Designing a nanobody against filamin

A tyrosine on one of filamin's β-strands distinguishes this site, offering a binder both an aromatic ring and a hydroxyl group. The filamin comes from Pancrustacea, and the sequence may be a single domain of it. All structures and binding changes here come from computational prediction, not measurement.

Target: MKVYDVTAIKVKNVNNGTVGKPVVFLVETSQAGPGNLEVTVNGGRVPTSAQAQGQHTYAISFTPREAQNHTVELRFNGQDVPGSPFTCKHPFEC

Starting nanobody: QVQLQESGGGLVQAGGSLRLSCAASGSDFSYDLMGWYRQAPGKEREFVATISSDGSTNYADSVKGRFTISRDNAKNTVYLQMNSLKPEDTAVYYCAVQEFSGGRISNGPQYWGQGTQVTVSS

Predicted structure:
């Protein structure tokens, strides 16, 4: 039996994007235990990409196509990460 | 059964070069993140480089400009070209795979190789 702690996940916005430029945020999971992180933007209508920056640090990005709010949902093992969902507002501020 | 097998390590003089290879078997990893990590004696394992399925790369600051990661999905293989080697690059180098699919990311690499020793003499 494996123990996990979704409350140990930390999220930091790296930049505020604009239409046509990526929004990037970092997710740090070293203290969360085993599991899977799931990321969706606007219910999955906005594609996301990810790059590992270490064993337990991920740079996640999406590129807004419209000047509107983008709601980011982060879940770990099906549970909301603290602060999720959060909204990147226009002009983008997460 | 998934296996990751590193090769190409060895002893090299400072300023020299080595090319590491990691052959993966038992699954197709062409859509996953592949990477290299290293562990020096008495230190924690540290990130070196990753390459995503679209070819995007990321490097630790300590190796930028000297190391190049690449992948060959037809061979299910990832490579690390190490140039301008320094004694502080001495470590066991591990290949790793981390599952990634459509915004879903495993917490940490799920598969690790057994490691290959790189020793850089001054």
């Amino acid at each position: 039996m494996k123990v996990y702690d979704v409350t140990a996940i930390k999220v930091k916005n790296v930049n505020n994007g604009t239409v046509g430029k990526p929004v990037v945020f970092l997710v740090e999971t070293s203290q969360a235990g085993p599991g899977n992180l799931e990321v969706t933007v606007n219910g999955g209508r906005v594609p996301t990409s990810a790059q590992a920056q270490g064993q337990h640090t991920y740079a996640i990005s999406f590129t807004p196509r419209e000047a509107q709010n983008h709601t980011v949902e982060l879940r770990f093992n099906g549970q909301d990460v603290p602060g999720s969902p959060f909204t990147c507002k226009h002009p983008f501020e997460c | 059964q998934v296996q990751l097998q590193e090769s190409g390590g060895g002893l090299v003089q400072a300023g020299g070069s080595l090319r590491l290879s990691c052959a993966a078997s038992g699954s197709d990893f062409s859509y996953d993140l592949m990477g290299w990590y290293r562990q020096a004696p008495g230190k924690e394992r540290e990130f070196v480089a990753t390459i995503s399925s679209d070819g995007s790369t990321n490097y630790a600051d300590s190796v930028k400009g000297r190391f190049t990661i690449s992948r060959d999905n037809a061979k299910n293989t990832v490579y690390l070209q190490m140039n301008s080697l320094k004694p502080e690059d001495t470590a066991v180098y591990y290949c790793a795979v981390q599952e990634f699919s459509g915004g879903r990311i495993s917490n940490g690499p799920q598969y690790w190789g057994q490691g290959t020793q790189v020793t850089v003499s001054s």

Numbering is sequential along each chain, without an antibody scheme. That tyrosine is target Y58. In the starting model, the binder's CDR3 lies against it and makes backbone hydrogen bonds with target G35, L37 and V39.

1. Per the model, N to Q at position 107 probably impairs recognition of the target severely. Binder N107 hydrogen-bonds with target T29, G33, G35 and H56 and rests against F76. Glutamine gives no reliable complex. It keeps the amide but adds a methylene, so I infer that this polar niche is sensitive to length.

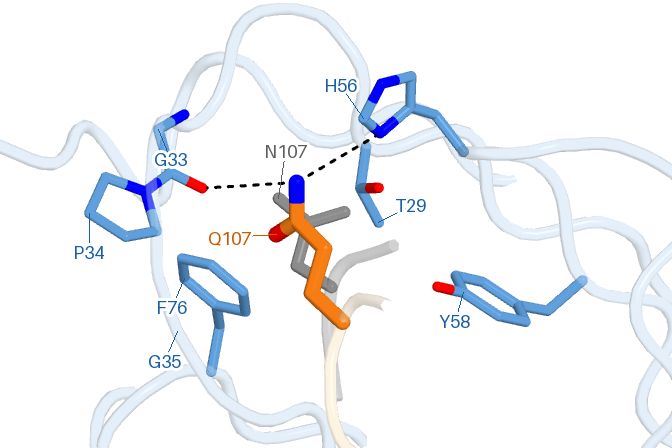
N to Q at 107 near target T29, G35 and H56, with the old side chain gray, the new one orange and the target's residues blue. Each close-up shows one of several predicted models, with close polar atoms joined by dashes; the text counts only contacts that most of the models share.

2. The model suggests that S to L at position 56, with N to H at position 107, leaves affinity far lower than before. Binder S56 only grazes target Q51, whereas N107 is closely hydrogen-bonded. The variant cannot be placed convincingly. I suspect the bulky imidazole, although the leucine may contribute.

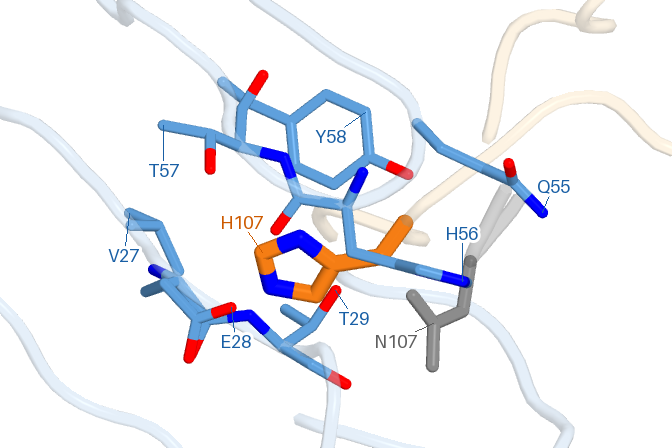
N to H at 107, laid onto the earlier design's pose, near target T29, H56 and Y58.

3. P to I at position 109 is a predicted loss for binding. The binder's proline has no lasting contact with the target, yet the binding mode becomes uncertain without it. Contacts don't explain this; perhaps proline's ring helps hold CDR3 in shape.

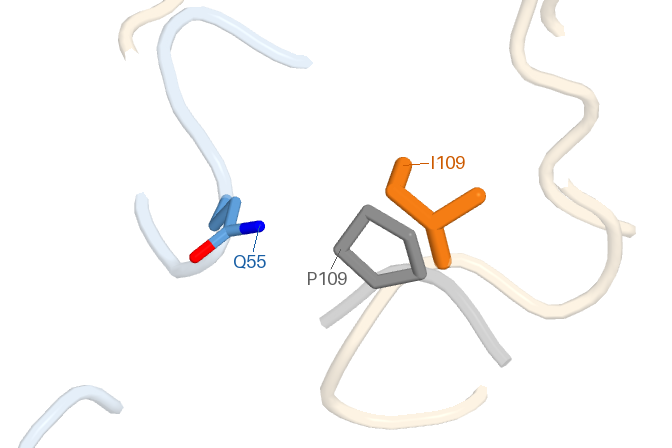
P to I at 109 near target Q55.

4. Computationally, the binder carrying S to I at position 106 binds far less favorably than the best design so far. The serine just brushes target G35, N36 and Y58, and isoleucine yields no dependable arrangement. Branching at the β-carbon may be awkward between two binder residues whose backbones bond to the target.

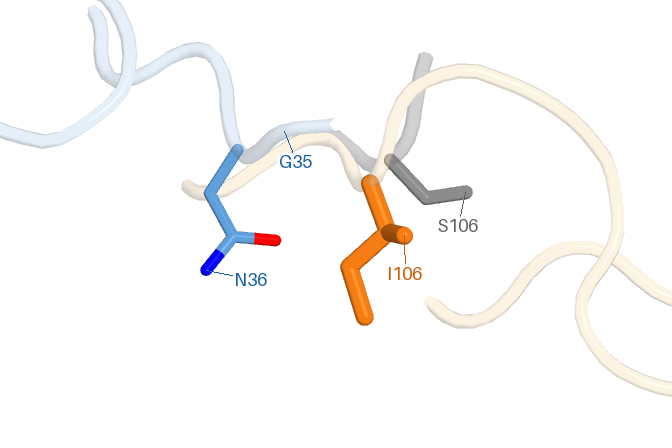
S to I at 106 near target G35 and N36.

5. The predicted outcome for F to H at position 100, R to N at position 104 and P to L at position 109 is a large loss against the best design so far. Binder F100 covers target A50, while R104 lies along target N36 and forms a salt bridge with E38. The variant, which has no trustworthy orientation, gives up hydrophobicity, a positive charge and the proline together, so I can't assign the blame.

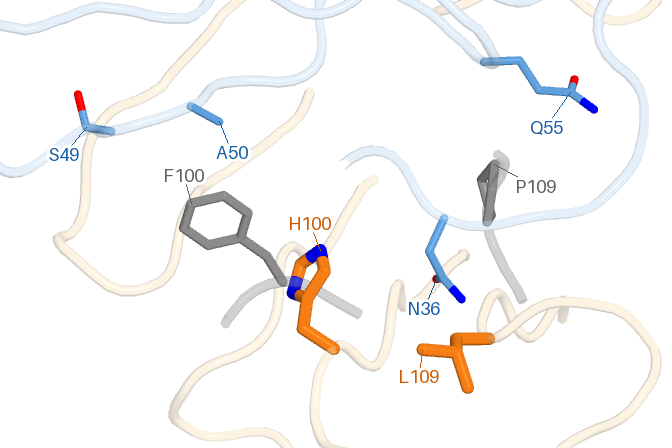
F to H at 100 and P to L at 109, laid onto the earlier design's pose, near target N36, A50 and Q55.

6. As I read the prediction, F to V at position 100 with S to W at position 106 is a gain for binding. Where phenylalanine meets target A50, valine also reaches Q51 and Y58, perhaps because a compact side chain settles closer to the strands. Tryptophan, large but unbranched at the β-carbon, skims target G35, N36 and Y58 much as serine does. The contacts point to valine, but neither substitution is tested alone. Both carry forward.

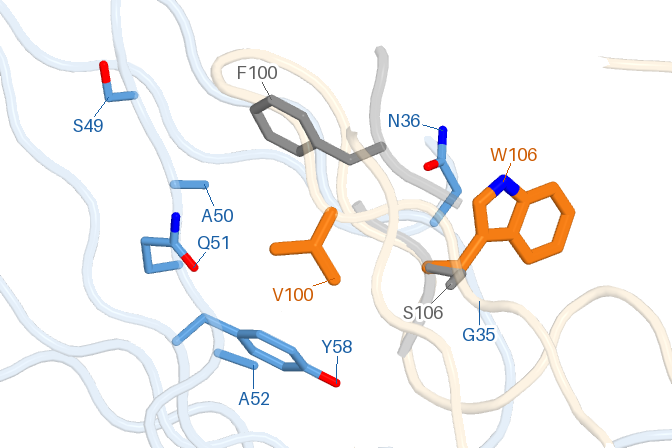
F to V at 100 and S to W at 106 near target G35, N36, A50, Q51 and Y58.

7. Per the model, I to F at position 105 probably weakens recognition greatly. Both residues make a backbone hydrogen bond with target L37 and nestle against L37, A50, Y58 and I60. Elsewhere, binder Y37, R104 and W106 gain contact with target Q55, E38 and P34, respectively. However, binder V100 loses target Q51 and Y58, and R104 loses target N36. The ring may fit here only by displacing its neighbors.

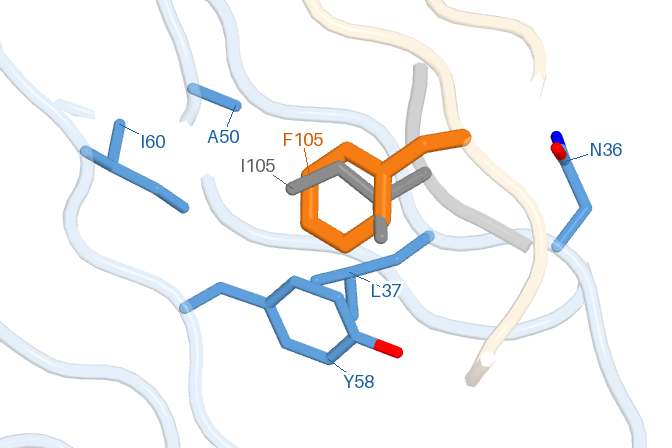
I to F at 105 near target L37, A50, Y58 and I60.

8. The model suggests that S to R at position 52, D to P at position 54 and S to T at position 101 leave affinity much lower. The original binder residues make only glancing contact around target A50, Q51 and A52, and no credible complex emerges. Arginine could crowd that strand or proline distort CDR2, but the contacts don't settle it.

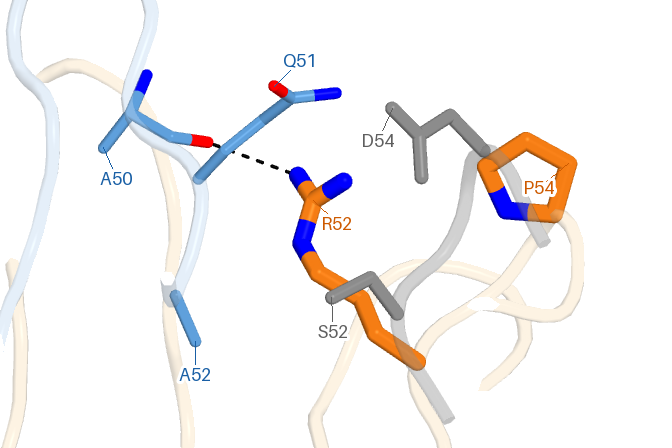
S to R at 52 and D to P at 54 near target A50, Q51 and A52.

9. S to T at position 52, D to G at position 54 and N to D at position 107 are together a predicted gain for binding. Binder T52 now leans on target Q53, while the new glycine has no steady contact. Aspartate keeps the hydrogen bonds with target T29, G35 and H56, gives up G33 and F76, and both bonds to and rests against Y58. Its asparagine-like length and acceptor oxygens plausibly suit these donors.

Binder L33, Y37 and Q98 also gain contacts with target G54, Q55 and Y58, respectively, while binder R104 leaves target N36. The credit belongs to the set, and all three substitutions are kept.

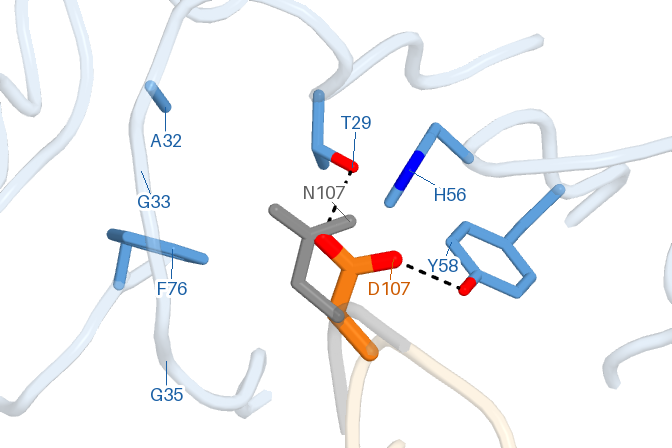
N to D at 107 near target T29, G35, H56 and Y58.

10. Computationally, the binder carrying S to L at position 53 binds comparably to the best design so far. Neither residue engages the target consistently, so the added hydrophobic surface apparently has nothing to cover. Serine stays.

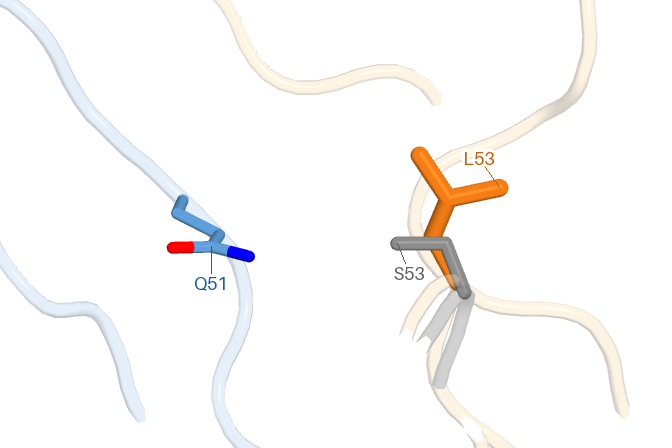
S to L at 53 near target Q51.

11. The predicted outcome for I to F at position 105, against the best design so far, is a gain. Phenylalanine keeps the backbone bond to target L37 and the contacts with L37 and Y58, but lets go of A50 and I60. Binder R104 regains target N36, W106 settles onto target P34 and G35, and this time V100 keeps its contacts. The same substitution fares badly in design 7, and the backgrounds differ only at binder positions 52, 54 and 107. I infer that those changes let the loop accommodate the ring. F105 carries forward.

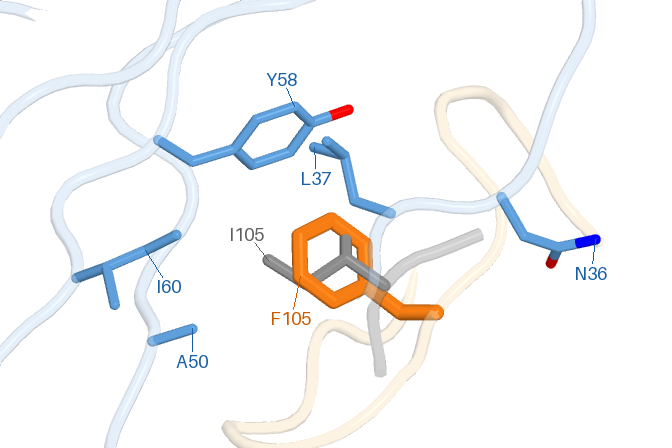
I to F at 105 near target N36, L37, A50, Y58 and I60.

12. The way I read the model, G to R at position 102 with F to I at position 105 is a large loss for binding. The glycine passes lightly over target T48, S49 and A50, and the variant finds no convincing fit. Restoring isoleucine surrenders the last gain, but that background models well in design 9, so arginine likely adds harm, perhaps by crowding the turn.

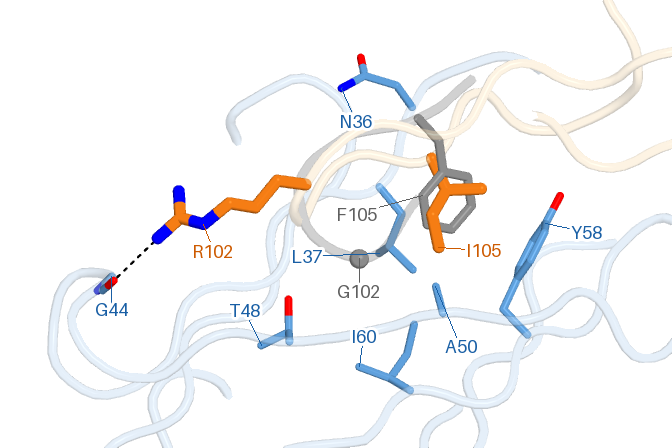
G to R at 102 and F to I at 105 near target L37, T48, A50 and Y58.

13. Per the model, V to F at position 100 with G to W at position 102 probably impairs recognition sharply. Binder V100 sits against target A50, Q51, A52 and Y58, with G102 close by, and the variant's placement is unresolved. Phenylalanine is accommodated in the starting design, so I suspect tryptophan, or the combined bulk.

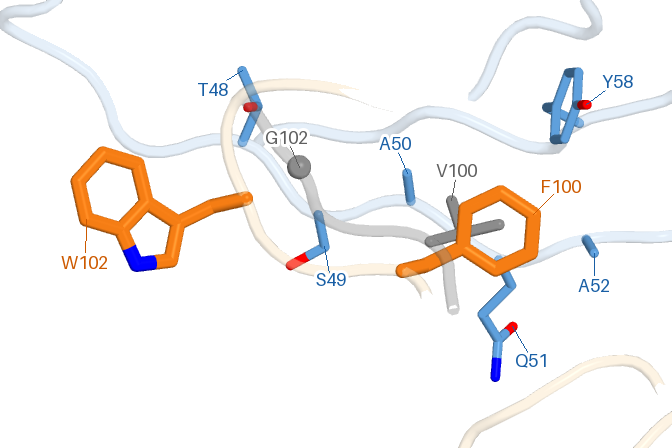
V to F at 100 and G to W at 102, laid onto the earlier design's pose, near target T48, A50, Q51 and Y58.

14. The model suggests that T to E at position 50, T to S at position 52 and F to L at position 105 leave affinity far lower. Binder T50 grazes target G54 and Q55, T52 meets target Q53, and F105 lies against target L37 and Y58. No reliable complex remains. Introducing a charge at the interface while trimming two contacting side chains could hurt in several ways.

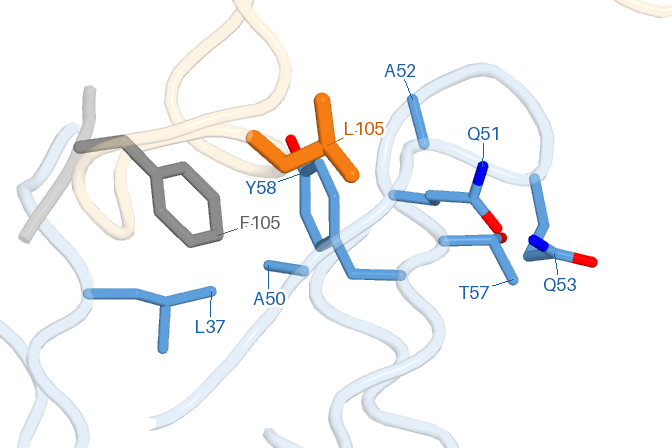
F to L at 105, laid onto the earlier design's pose, near target L37, A50 and Y58.

15. S to P at position 101, G to L at position 102 and F to L at position 105 are a large predicted loss for binding. Binder S101 and G102 make only slight contact around target A50, while F105 covers target L37 and Y58. The model cannot settle on an orientation. Proline and the loss of glycine both restrict the backbone, which may spoil the turn whatever happens at 105.

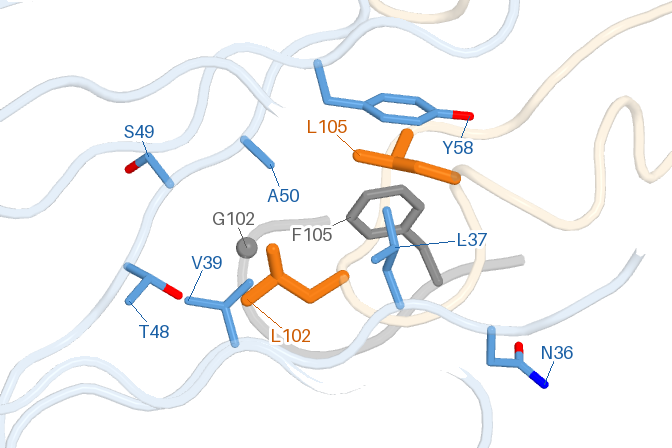
G to L at 102 and F to L at 105, laid onto the earlier design's pose, near target L37, T48, A50 and Y58.

16. Computationally, the binder carrying T to Q at position 50 and F to H at position 105 binds much less favorably than the best design so far. Its position on the target is uncertain. Histidine keeps a ring but is more polar, probably a poor match for target L37 and Y58. Glutamine might also crowd target G54 and Q55, which the threonine only brushes.

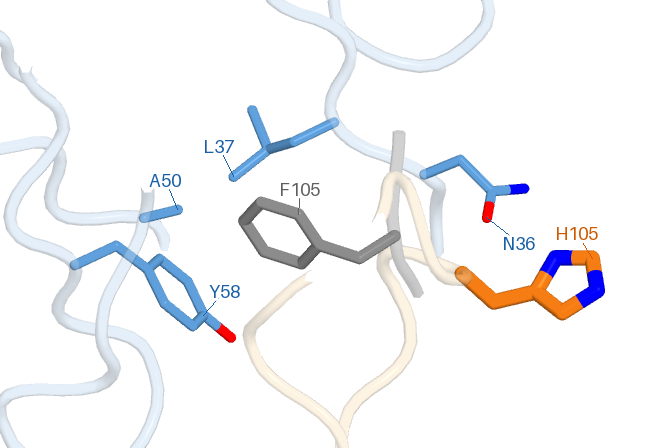
F to H at 105, laid onto the earlier design's pose, near target L37, A50 and Y58.

17. The predicted outcome for T to L at position 50, G to S at position 103 and D to Y at position 107 is a large loss against the best design so far. Binder T50 is peripheral, but G103 pairs its backbone with target V39, and D107 bonds to target T29, G35, H56 and Y58. No dependable complex forms in the model. Tyrosine looks too large for that niche, though the other substitutions may share the blame.

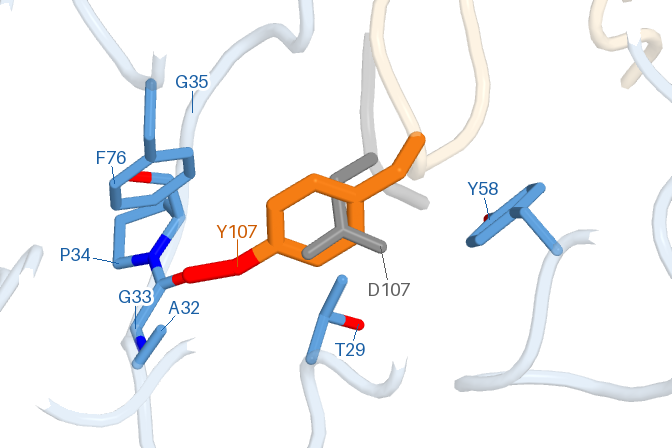
D to Y at 107 near target T29, G35, Y58 and F76.

18. As I read the prediction, D to E at position 107 with G to I at position 108 is a large loss for binding. The variant has no well-defined fit. Glutamate keeps the charge but may overshoot target T29, H56 and Y58, echoing glutamine in design 1. Isoleucine also adds bulk where binder G108 skims target Y58, so the causes can't be separated.

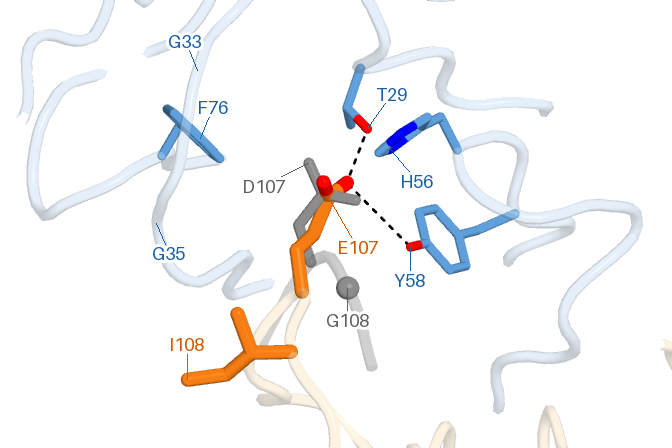
D to E at 107 and G to I at 108 near target T29, H56 and Y58.

The best overall is design 11, predicted to bind far better than the start, with a confidently modelled interface. It carries T52, G54, V100, F105, W106 and D107.

Final nanobody: QVQLQESGGGLVQAGGSLRLSCAASGSDFSYDLMGWYRQAPGKEREFVATITSGGSTNYADSVKGRFTISRDNAKNTVYLQMNSLKPEDTAVYYCAVQEVSGGRFWDGPQYWGQGTQVTVSS

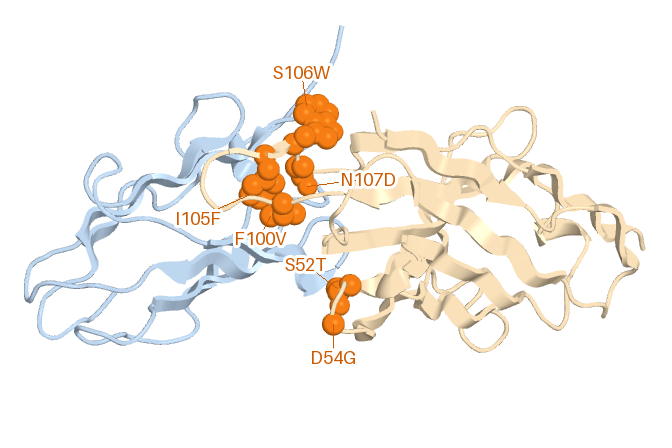
The whole final complex, with the target pale blue, the binder pale orange and the side chains that differ from the start as orange spheres.

The predictions favor a CDR3 whose residues 103, 105 and 107 pair their backbones with target V39, L37 and G35. At binder 107 they favor a short hydrogen-bonding side chain, with aspartate reaching target T29, H56 and Y58. Binder 105 suits a hydrophobic residue against target L37 and Y58, though phenylalanine helps only with T52, G54 and D107 in place. Compact V100 covers target A50 to A52 and Y58, Q98 bonds to that tyrosine, R104 lies along target N36 and E38, and W106 covers target P34 to N36. Binder L33, Y37, F47 and T52 complete the interface along target A52 to Q55.

The predictions disfavor longer side chains at binder 107, and isoleucine at 106 or 109. Replacing the glycines at 102, 103 and 108, or T50, also fares badly, though only ever in combination with other changes, so keeping them is the cautious choice.